Biochemist: The target is an FMN-binding protein from Lachnospiraceae.

Target sequence: MYQDGEYTAIAVCEPDEDEDFTAYQLSVTVTIENDKIVALSNITGDGDSQNVSYIRRASEGTSKIKGVSAQILETGTLENIDTVSRATCSSKAILEACRNALDAAKVTQ

Starting minibinder: SEDPKDLAAFMRELLRSLVALMEYLLKNRGEPGFREEFKRGVERLYRRWKIAERLAEKYPDSRELAELARAFRRAYEKYKREYESQ

Co-folded model of the target and the binder:
Amino acid sequence: MYQDGEYTAIAVCEPDEDEDFTAYQLSVTVTIENDKIVALSNITGDGDSQNVSYIRRASEGTSKIKGVSAQILETGTLENIDTVSRATCSSKAILEACRNALDAAKVTQ
Amino acid sequence: SEDPKDLAAFMRELLRSLVALMEYLLKNRGEPGFREEFKRGVERLYRRWKIAERLAEKYPDSRELAELARAFRRAYEKYKREYESQ
């Protein structure tokens, strides 16, 4: 289904109407082997220190909350991934960027 | 299922980085756009102070959240005064 390789893709992290950040672009590099995601790297936003904190919380989680990266790598897929509390928008942006990377990796034949 | 200590630690991280930004903007006042960015930071401190108060009400046994709300209030009051003195 997917061609093996590394794919860098983006998504826009959009604030809800009552949030106080400006929409920013989030980038992720996804490594695919044998139709599975085996690594996520370079999960980066716009350099704003507040956004760095949210992205880190979303991707890495806490000692009590499994982050999006660990959840994805547990199965190698984007199925049944829970967003991380207090970093929901960043969680969704990471997932969307990973989806876009998989779409770019699809074998059409 | 949020953990009060986790929430307090995360929001304290956000407070620390926001205070560092506010101090940078004060040190470099006069740069284009910095007054608008400083005002936005004051507004952000206010909103997060109110969020911390709500969390402290939700978890009344958490010393960490009560102290966090006080820290946000003090930061808000400090930088609001700095903004108004311009």

Structural biologist: All the structures and binding effects here are computed predictions, with no laboratory measurement behind them.

Biochemist: Round one is E2L. Does it improve predicted binding, or is it a liability?

Structural biologist: It's predicted to be a serious liability, so the starting design stays. The binder's Glu2, in the N-terminal loop, forms a salt bridge with the target's Arg86. Leucine cannot pair with that charge, which may be why no reliable binding arrangement emerges.

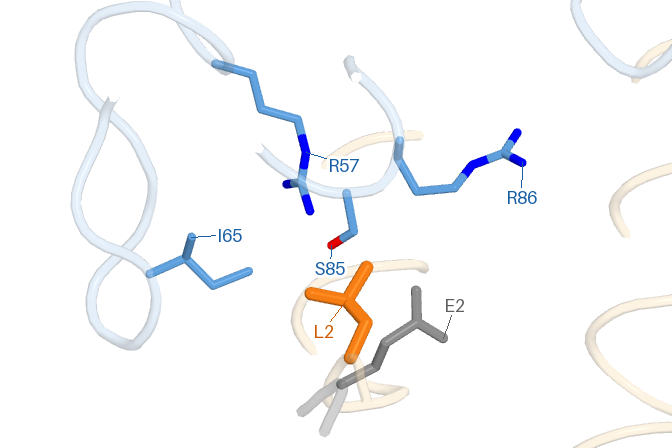
E2L near target Arg57, Ile65, Ser85 and Arg86, with the old side chain gray, the new one orange and target residues blue. The close-ups each come from a single predicted structure, whose polar contacts are dashed; the discussion ignores those that don't recur across predictions.

Biochemist: Could R48I cost the binder some of its grip?

Structural biologist: Yes, the predicted grip loosens, and the mutation is dropped. Arg48, on the binder's second helix, hydrogen-bonds to target Gln50, which isoleucine only grazes. Binder Arg44 also trades its bonds to target Asp20 for contacts with target Asp48 and Gln50, suggesting that the change disturbs a shared polar network.

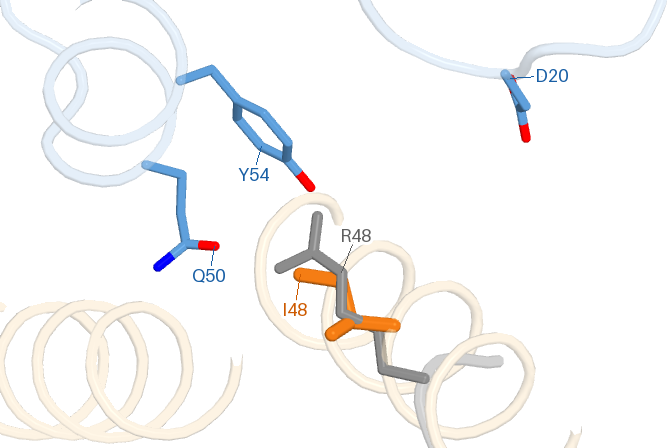
R48I with target Asp20, Gln50 and Tyr54.

Biochemist: What's your verdict on K5E+L18V: a help, a hindrance or neither?

Structural biologist: A big help in the prediction, making this the best design so far. Both sit on the first helix. Lys5 has no steady partner, whereas Glu5 forms a salt bridge with target Lys64. Position 18 only brushes target Gln50 either way, though binder Ser17, Leu21 and Arg44 gain contacts with that glutamine as Leu14 loses one. The charge reversal is a plausible cause, but neither mutation is tried alone.

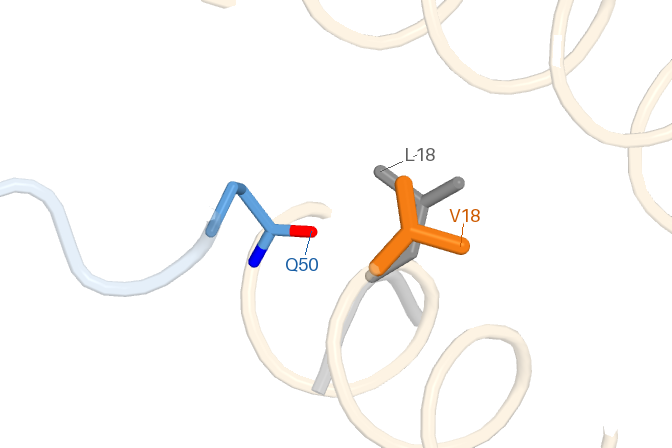
L18V with target Gln50.

Biochemist: With those two carried forward, would R54K hurt the binder's grip?

Structural biologist: No, predicted binding holds about steady, and Arg54 stays. From the second helix, the arginine bonds to the backbone of target Glu17 and pairs with Asp18. Lysine keeps no steady contact, so those links seem dispensable here.

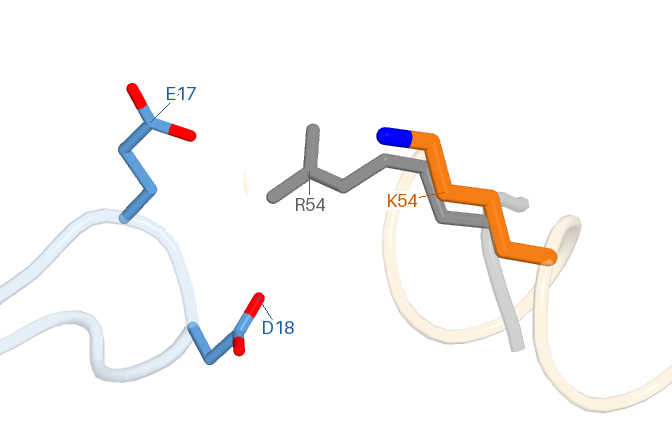
R54K with target Glu17 and Asp18.

Biochemist: Does V18H+R47K improve binding, or is it a liability?

Structural biologist: It's a major predicted liability and isn't kept. His18, like valine, hardly reaches target Gln50. On the second helix, Lys47 still rests against target Asp20 but lacks arginine's salt bridge. Binder Arg44 and Arg54 lose salt bridges too. A poorer fit to the target's acidic loop may be responsible, through either mutation.

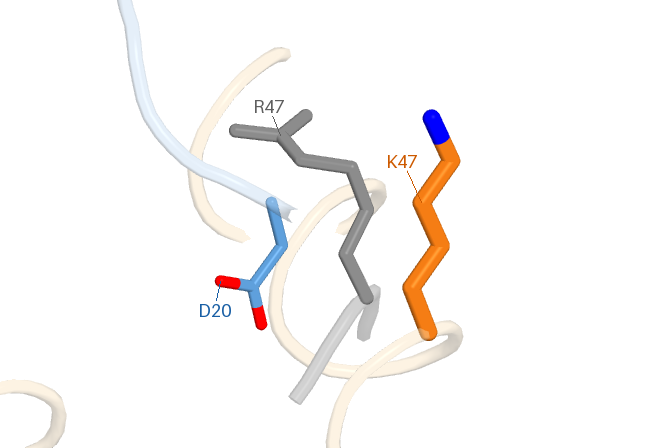
R47K with target Asp20.

Biochemist: Could F10H+V18F cost the binder some grip?

Structural biologist: Yes, the modelled grip loosens sharply, and both are discarded. Phe10, on the first helix, nestles against target Ser53, Tyr54, Arg57 and Arg86, while Val18 skims Gln50. The variant cannot be placed with confidence. Smaller, more polar histidine may fill Phe10's place poorly, or the added bulk at 18 may interfere.

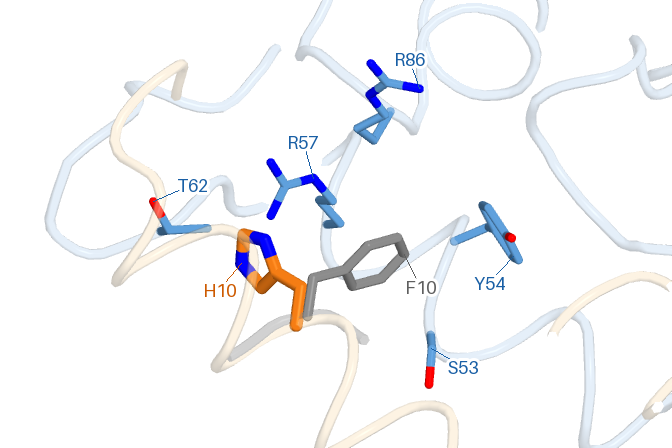
F10H laid onto the earlier design's pose, with target Ser53, Tyr54, Arg57, Thr62 and Arg86.

Biochemist: Is I51T a help, a hindrance or neither?

Structural biologist: Neither, really, by the prediction, so Ile51 remains. This second-helix residue lies against target Asp18. Threonine instead just brushes target Arg86, and binder Arg54 loses its hydrogen bond to the target's Glu17 backbone. Neither lost contact appears to matter much.

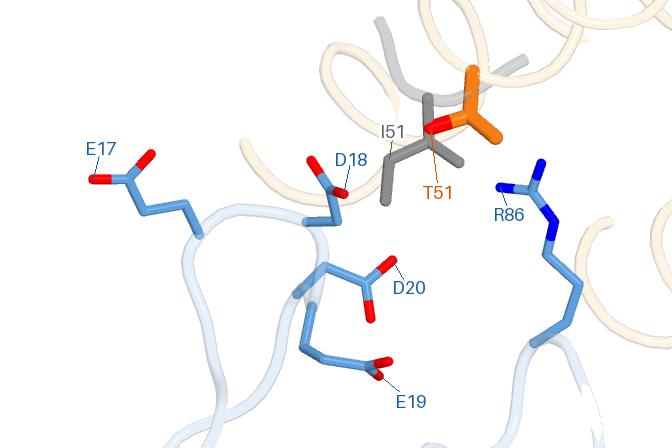
I51T with target Glu17, Asp18, Glu19, Asp20 and Arg86.

Biochemist: Would the E5D+L7M variant hurt the grip?

Structural biologist: Yes, it's expected to weaken binding, and it's set aside. Met7, on the first helix, touches target Arg86 as leucine does. Asp5 loses the salt bridge to target Lys64, and binder Arg44 loses its bond to the target's Asp20 backbone. Aspartate may be too short despite its charge, though methionine could contribute.

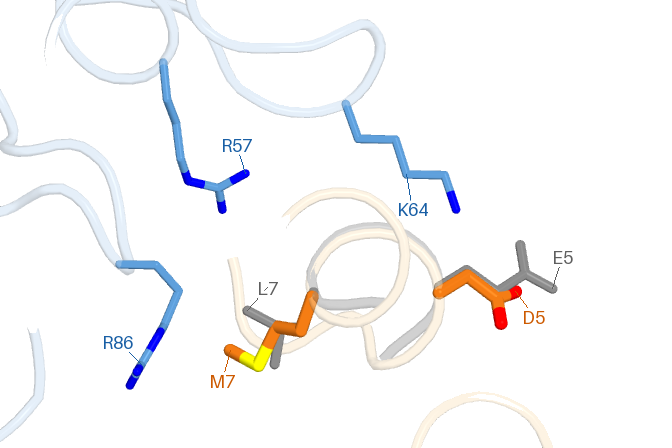
E5D+L7M with target Arg57, Lys64 and Arg86.

Biochemist: Does D3V+F10L improve binding, or is it a liability?

Structural biologist: It's a severe liability in the model, so neither is retained. Asp3, in the binder's opening loop, pairs with target Lys64, which valine cannot do. Leucine lacks the broad ring that Phe10 sets against target Tyr54, Arg57 and Arg86. Either loss might explain why no convincing complex emerges.

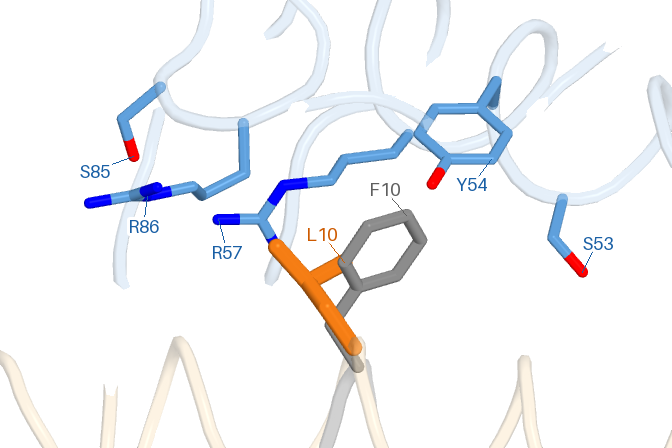
F10L laid onto the earlier design's pose, with target Ser53, Tyr54, Arg57, Ser85 and Arg86.

Biochemist: Could L7S cost the binder some of its hold?

Structural biologist: No, the predicted hold tightens, giving a new best design so far. Leu7 leans on target Arg86, whereas serine only grazes it and Arg57. Binder Leu55 now meets Arg86, although Arg44 loses its bond to the target's Asp20 backbone. Perhaps a small side chain leaves the target's arginine room to settle.

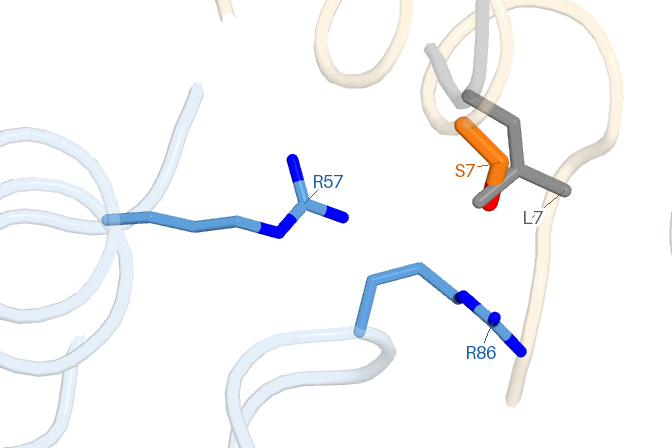
L7S with target Arg57 and Arg86.

Biochemist: The next round adds R44H+I51E to that design. What's your verdict?

Structural biologist: A large predicted hindrance, and it's rejected. Arg44, on the second helix, pairs with target Asp20, hydrogen-bonds to Thr22 and lies against Phe21 and Gln50. Ile51 contacts target Glu17 and Asp18. The variant's placement is uncertain, but removing a positive charge and adding a negative one probably suits this acidic loop badly.

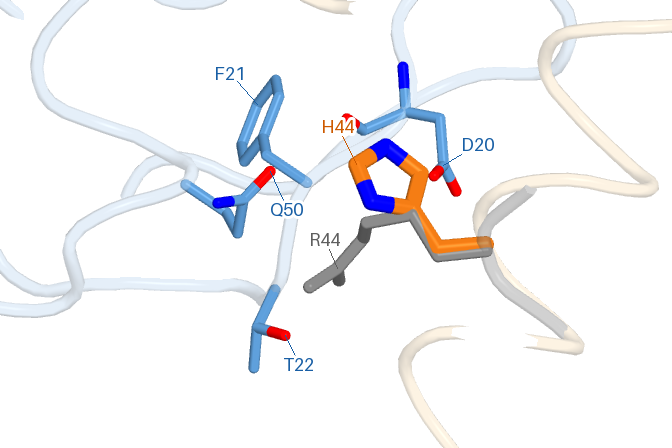
R44H laid onto the earlier design's pose, with target Asp20, Phe21, Thr22 and Gln50.

Biochemist: Would E2Y+D6E hurt the binder's grip?

Structural biologist: Yes, computed binding weakens greatly, so both are dropped. Tyr2 touches target Arg86 without glutamate's salt bridge. On the first helix, Glu6 keeps aspartate's pairing with target Arg57 but loses Thr62 and Ile65. Binder Glu5 also lets go of target Lys64, and Arg44 swaps its bonds to target Asp20 and Thr22 for one to Asp48. Both charge and reach may matter.

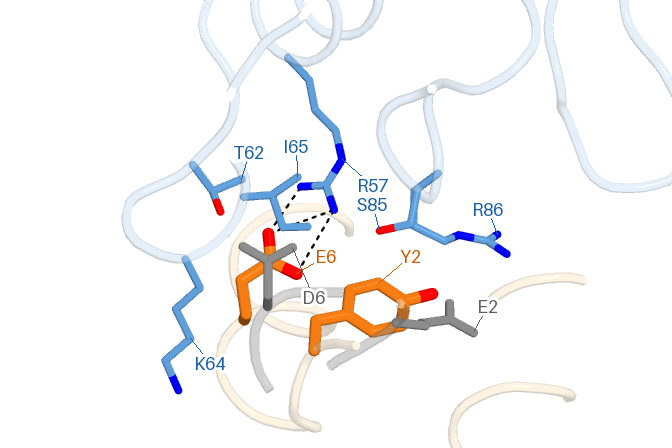
E2Y+D6E with target Arg57, Thr62, Lys64, Ile65, Ser85 and Arg86.

Biochemist: Is E2L+E13R an improvement or a liability?

Structural biologist: A heavy liability, as modelled, and it isn't adopted. Glu2 pairs with target Arg86, and first-helix Glu13 bonds to target Ser53 and Arg56. The variant docks differently, with Leu2 on target Thr8 and Ile10, and Arg13 bonding to the backbone of target Ala104 and Lys106. Losing both acids probably spoils the match to the original basic patch.

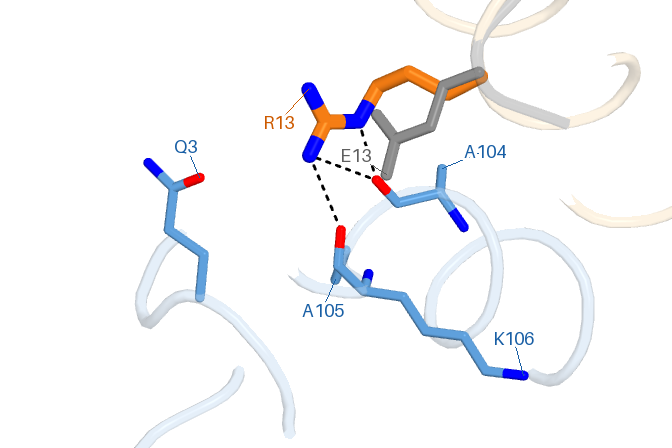
E13R, with the old binder laid onto the new pose, near target Gln3, Ala104, Ala105 and Lys106.

Biochemist: Could S17D cost the binder some grip?

Structural biologist: No, the predicted grip tightens, and this becomes the best design so far. Ser17, on the first helix, hydrogen-bonds to target Gln50. Aspartate keeps the backbone-mediated bond there and takes over target Ser53 from binder Glu13. Binder Arg44 and Arg48 gain bonds to the target backbone at Asp20 and Gln50 respectively, so the benefit may be spread across the network.

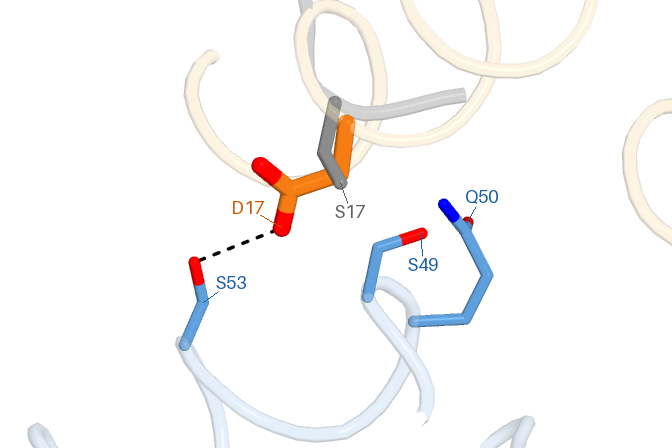
S17D with target Ser49, Gln50 and Ser53.

Biochemist: From there, is S7R+D17S a help, a hindrance or neither?

Structural biologist: A strong hindrance in the prediction, so it's discarded. No dependable pose emerges. Reverting to Ser17 removes the aspartate that bonds to target Ser53, but that alone just restores the previous design, which points to Arg7. It probably crowds and repels target Arg57 and Arg86, which Ser7 scarcely touches.

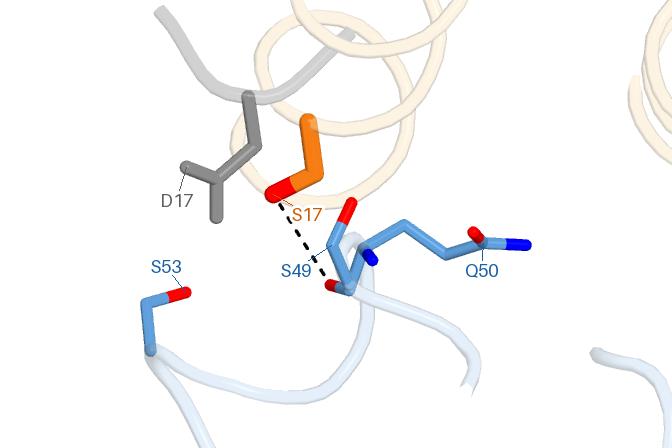
D17S laid onto the earlier design's pose, with target Ser49, Gln50 and Ser53.

Biochemist: Would R48Q hurt the binder's hold?

Structural biologist: Yes, predicted binding falls steeply, and Arg48 stays. The arginine now pairs with target Asp20, hydrogen-bonds to Gln50 and reaches the backbone of both. Glutamine still touches Asp20 and bonds to Gln50, but loses the salt bridge and backbone bonds. Binder Asp17, Leu21 and Arg44 lose contacts too, suggesting that Arg48 organizes this region.

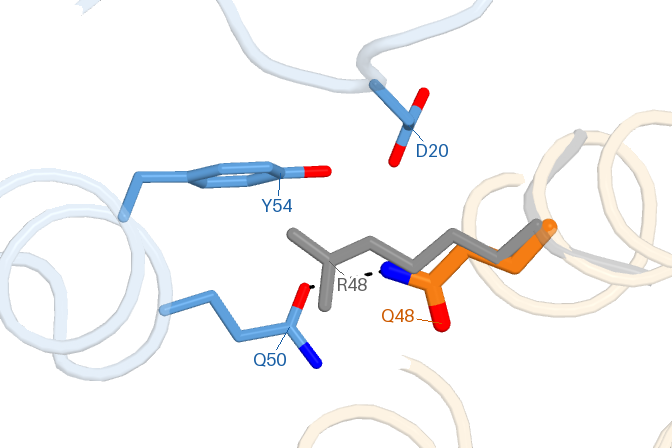
R48Q with target Asp20, Gln50 and Tyr54.

Biochemist: Does D17T+R48N improve binding, or is it a liability?

Structural biologist: It's a large computed liability and isn't carried forward. Thr17 gives up aspartate's hydrogen bonds and merely skims target Ser49 and Gln50. Asn48 hydrogen-bonds to target Asp20, but without arginine's charge or its link to Gln50. Each plausibly thins the same network, though their shares can't be separated.

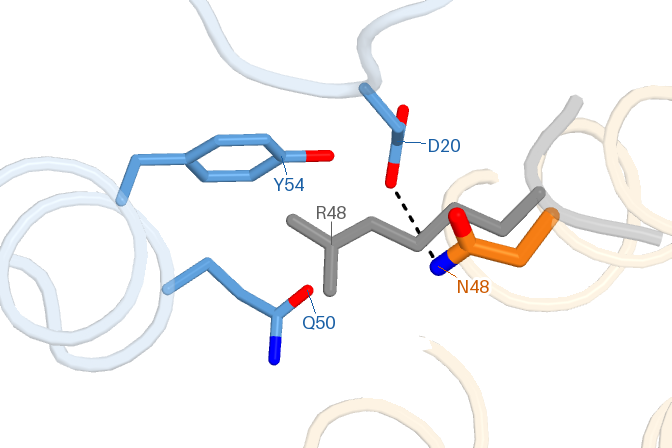
R48N with target Asp20, Gln50 and Tyr54.

Biochemist: Could R48K cost the binder some grip?

Structural biologist: Yes, the modelled grip loosens, so arginine is retained. Lysine preserves the salt bridge and backbone bond to target Asp20, plus a hydrogen bond to Gln50. It misses the Gln50 backbone, however, and binder Asp17 and Leu21 lose contacts with that residue. Charge seems to do part of the job, with arginine's branched tip supplying further hydrogen bonds.

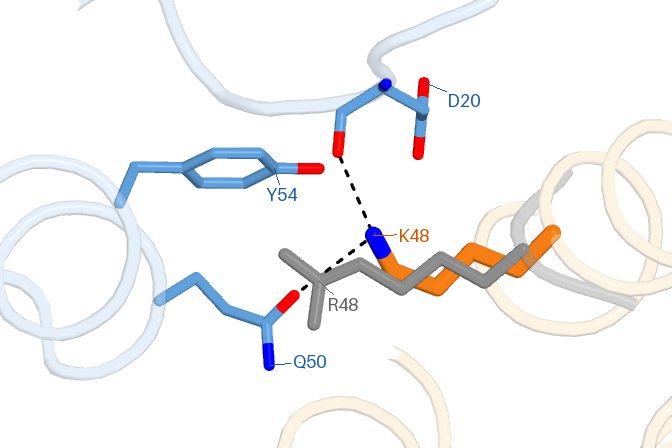
R48K with target Asp20, Gln50 and Tyr54.

Biochemist: What's your verdict on E13S?

Structural biologist: A predicted hindrance, so Glu13 stays. Its salt bridge to target Arg56 disappears, and serine only brushes Ser53. Binder Arg44, Arg48 and Arg54 also shed contacts. Serine presumably lacks both the charge and the length to engage Arg56.

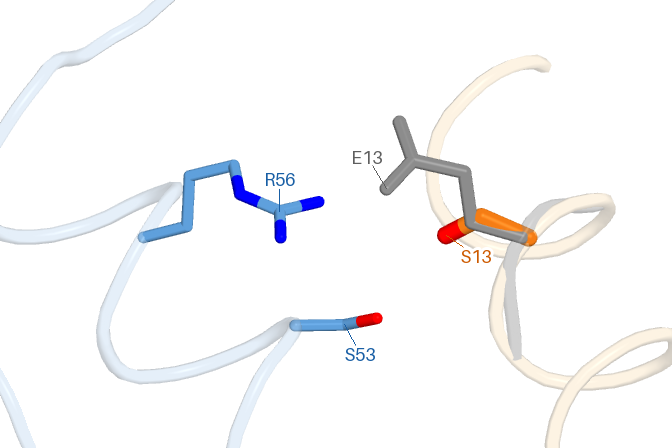
E13S with target Ser53 and Arg56.

Biochemist: Which design comes out best overall?

Structural biologist: The one carrying K5E+L7S+S17D+L18V. It's predicted to bind far better than the starting design, with a confidently modelled interface.

Final sequence: SEDPEDSAAFMRELLRDVVALMEYLLKNRGEPGFREEFKRGVERLYRRWKIAERLAEKYPDSRELAELARAFRRAYEKYKREYESQ

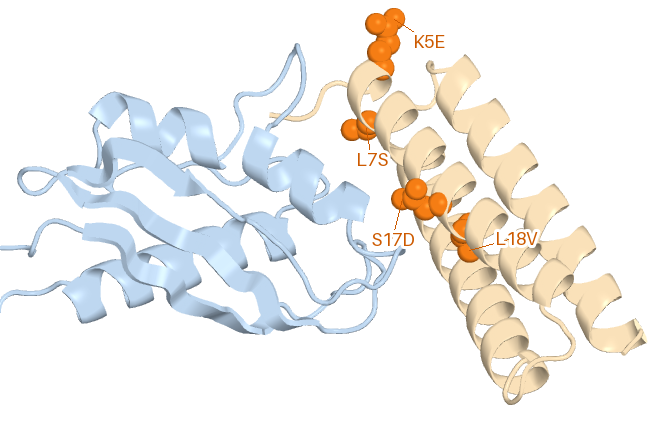
The whole final complex, with the target pale blue, the binder pale orange and side chains that differ from the start as orange spheres.

Biochemist: So what does this target want from a binder?

Structural biologist: The predictions favor two oppositely charged patches around an aromatic contact. On the binder's acidic side, Glu2 meets target Arg86, Asp3 and Glu5 meet Lys64, Asp6 meets Arg57 and Thr62, and Glu13 meets Arg56. Binder Phe10 and Leu14 cover target Tyr54, although Phe10 is only ever changed alongside another residue. A small serine is favored at binder position 7, and aspartate at 17 to link target Gln50 and Ser53.

On the basic side, they favor binder arginines at 44, 47 and 48 around target Asp20. The evidence is cleanest for Arg48, where even lysine falls short. Positions 51 and 54 are more forgiving, at least of threonine and lysine respectively.

They argue against stripping the binder's interface acids, shrinking Phe10 or placing like charges opposite either of the target's charged patches. Even swaps that preserve charge deserve caution, because reach and hydrogen-bond geometry appear to matter as well.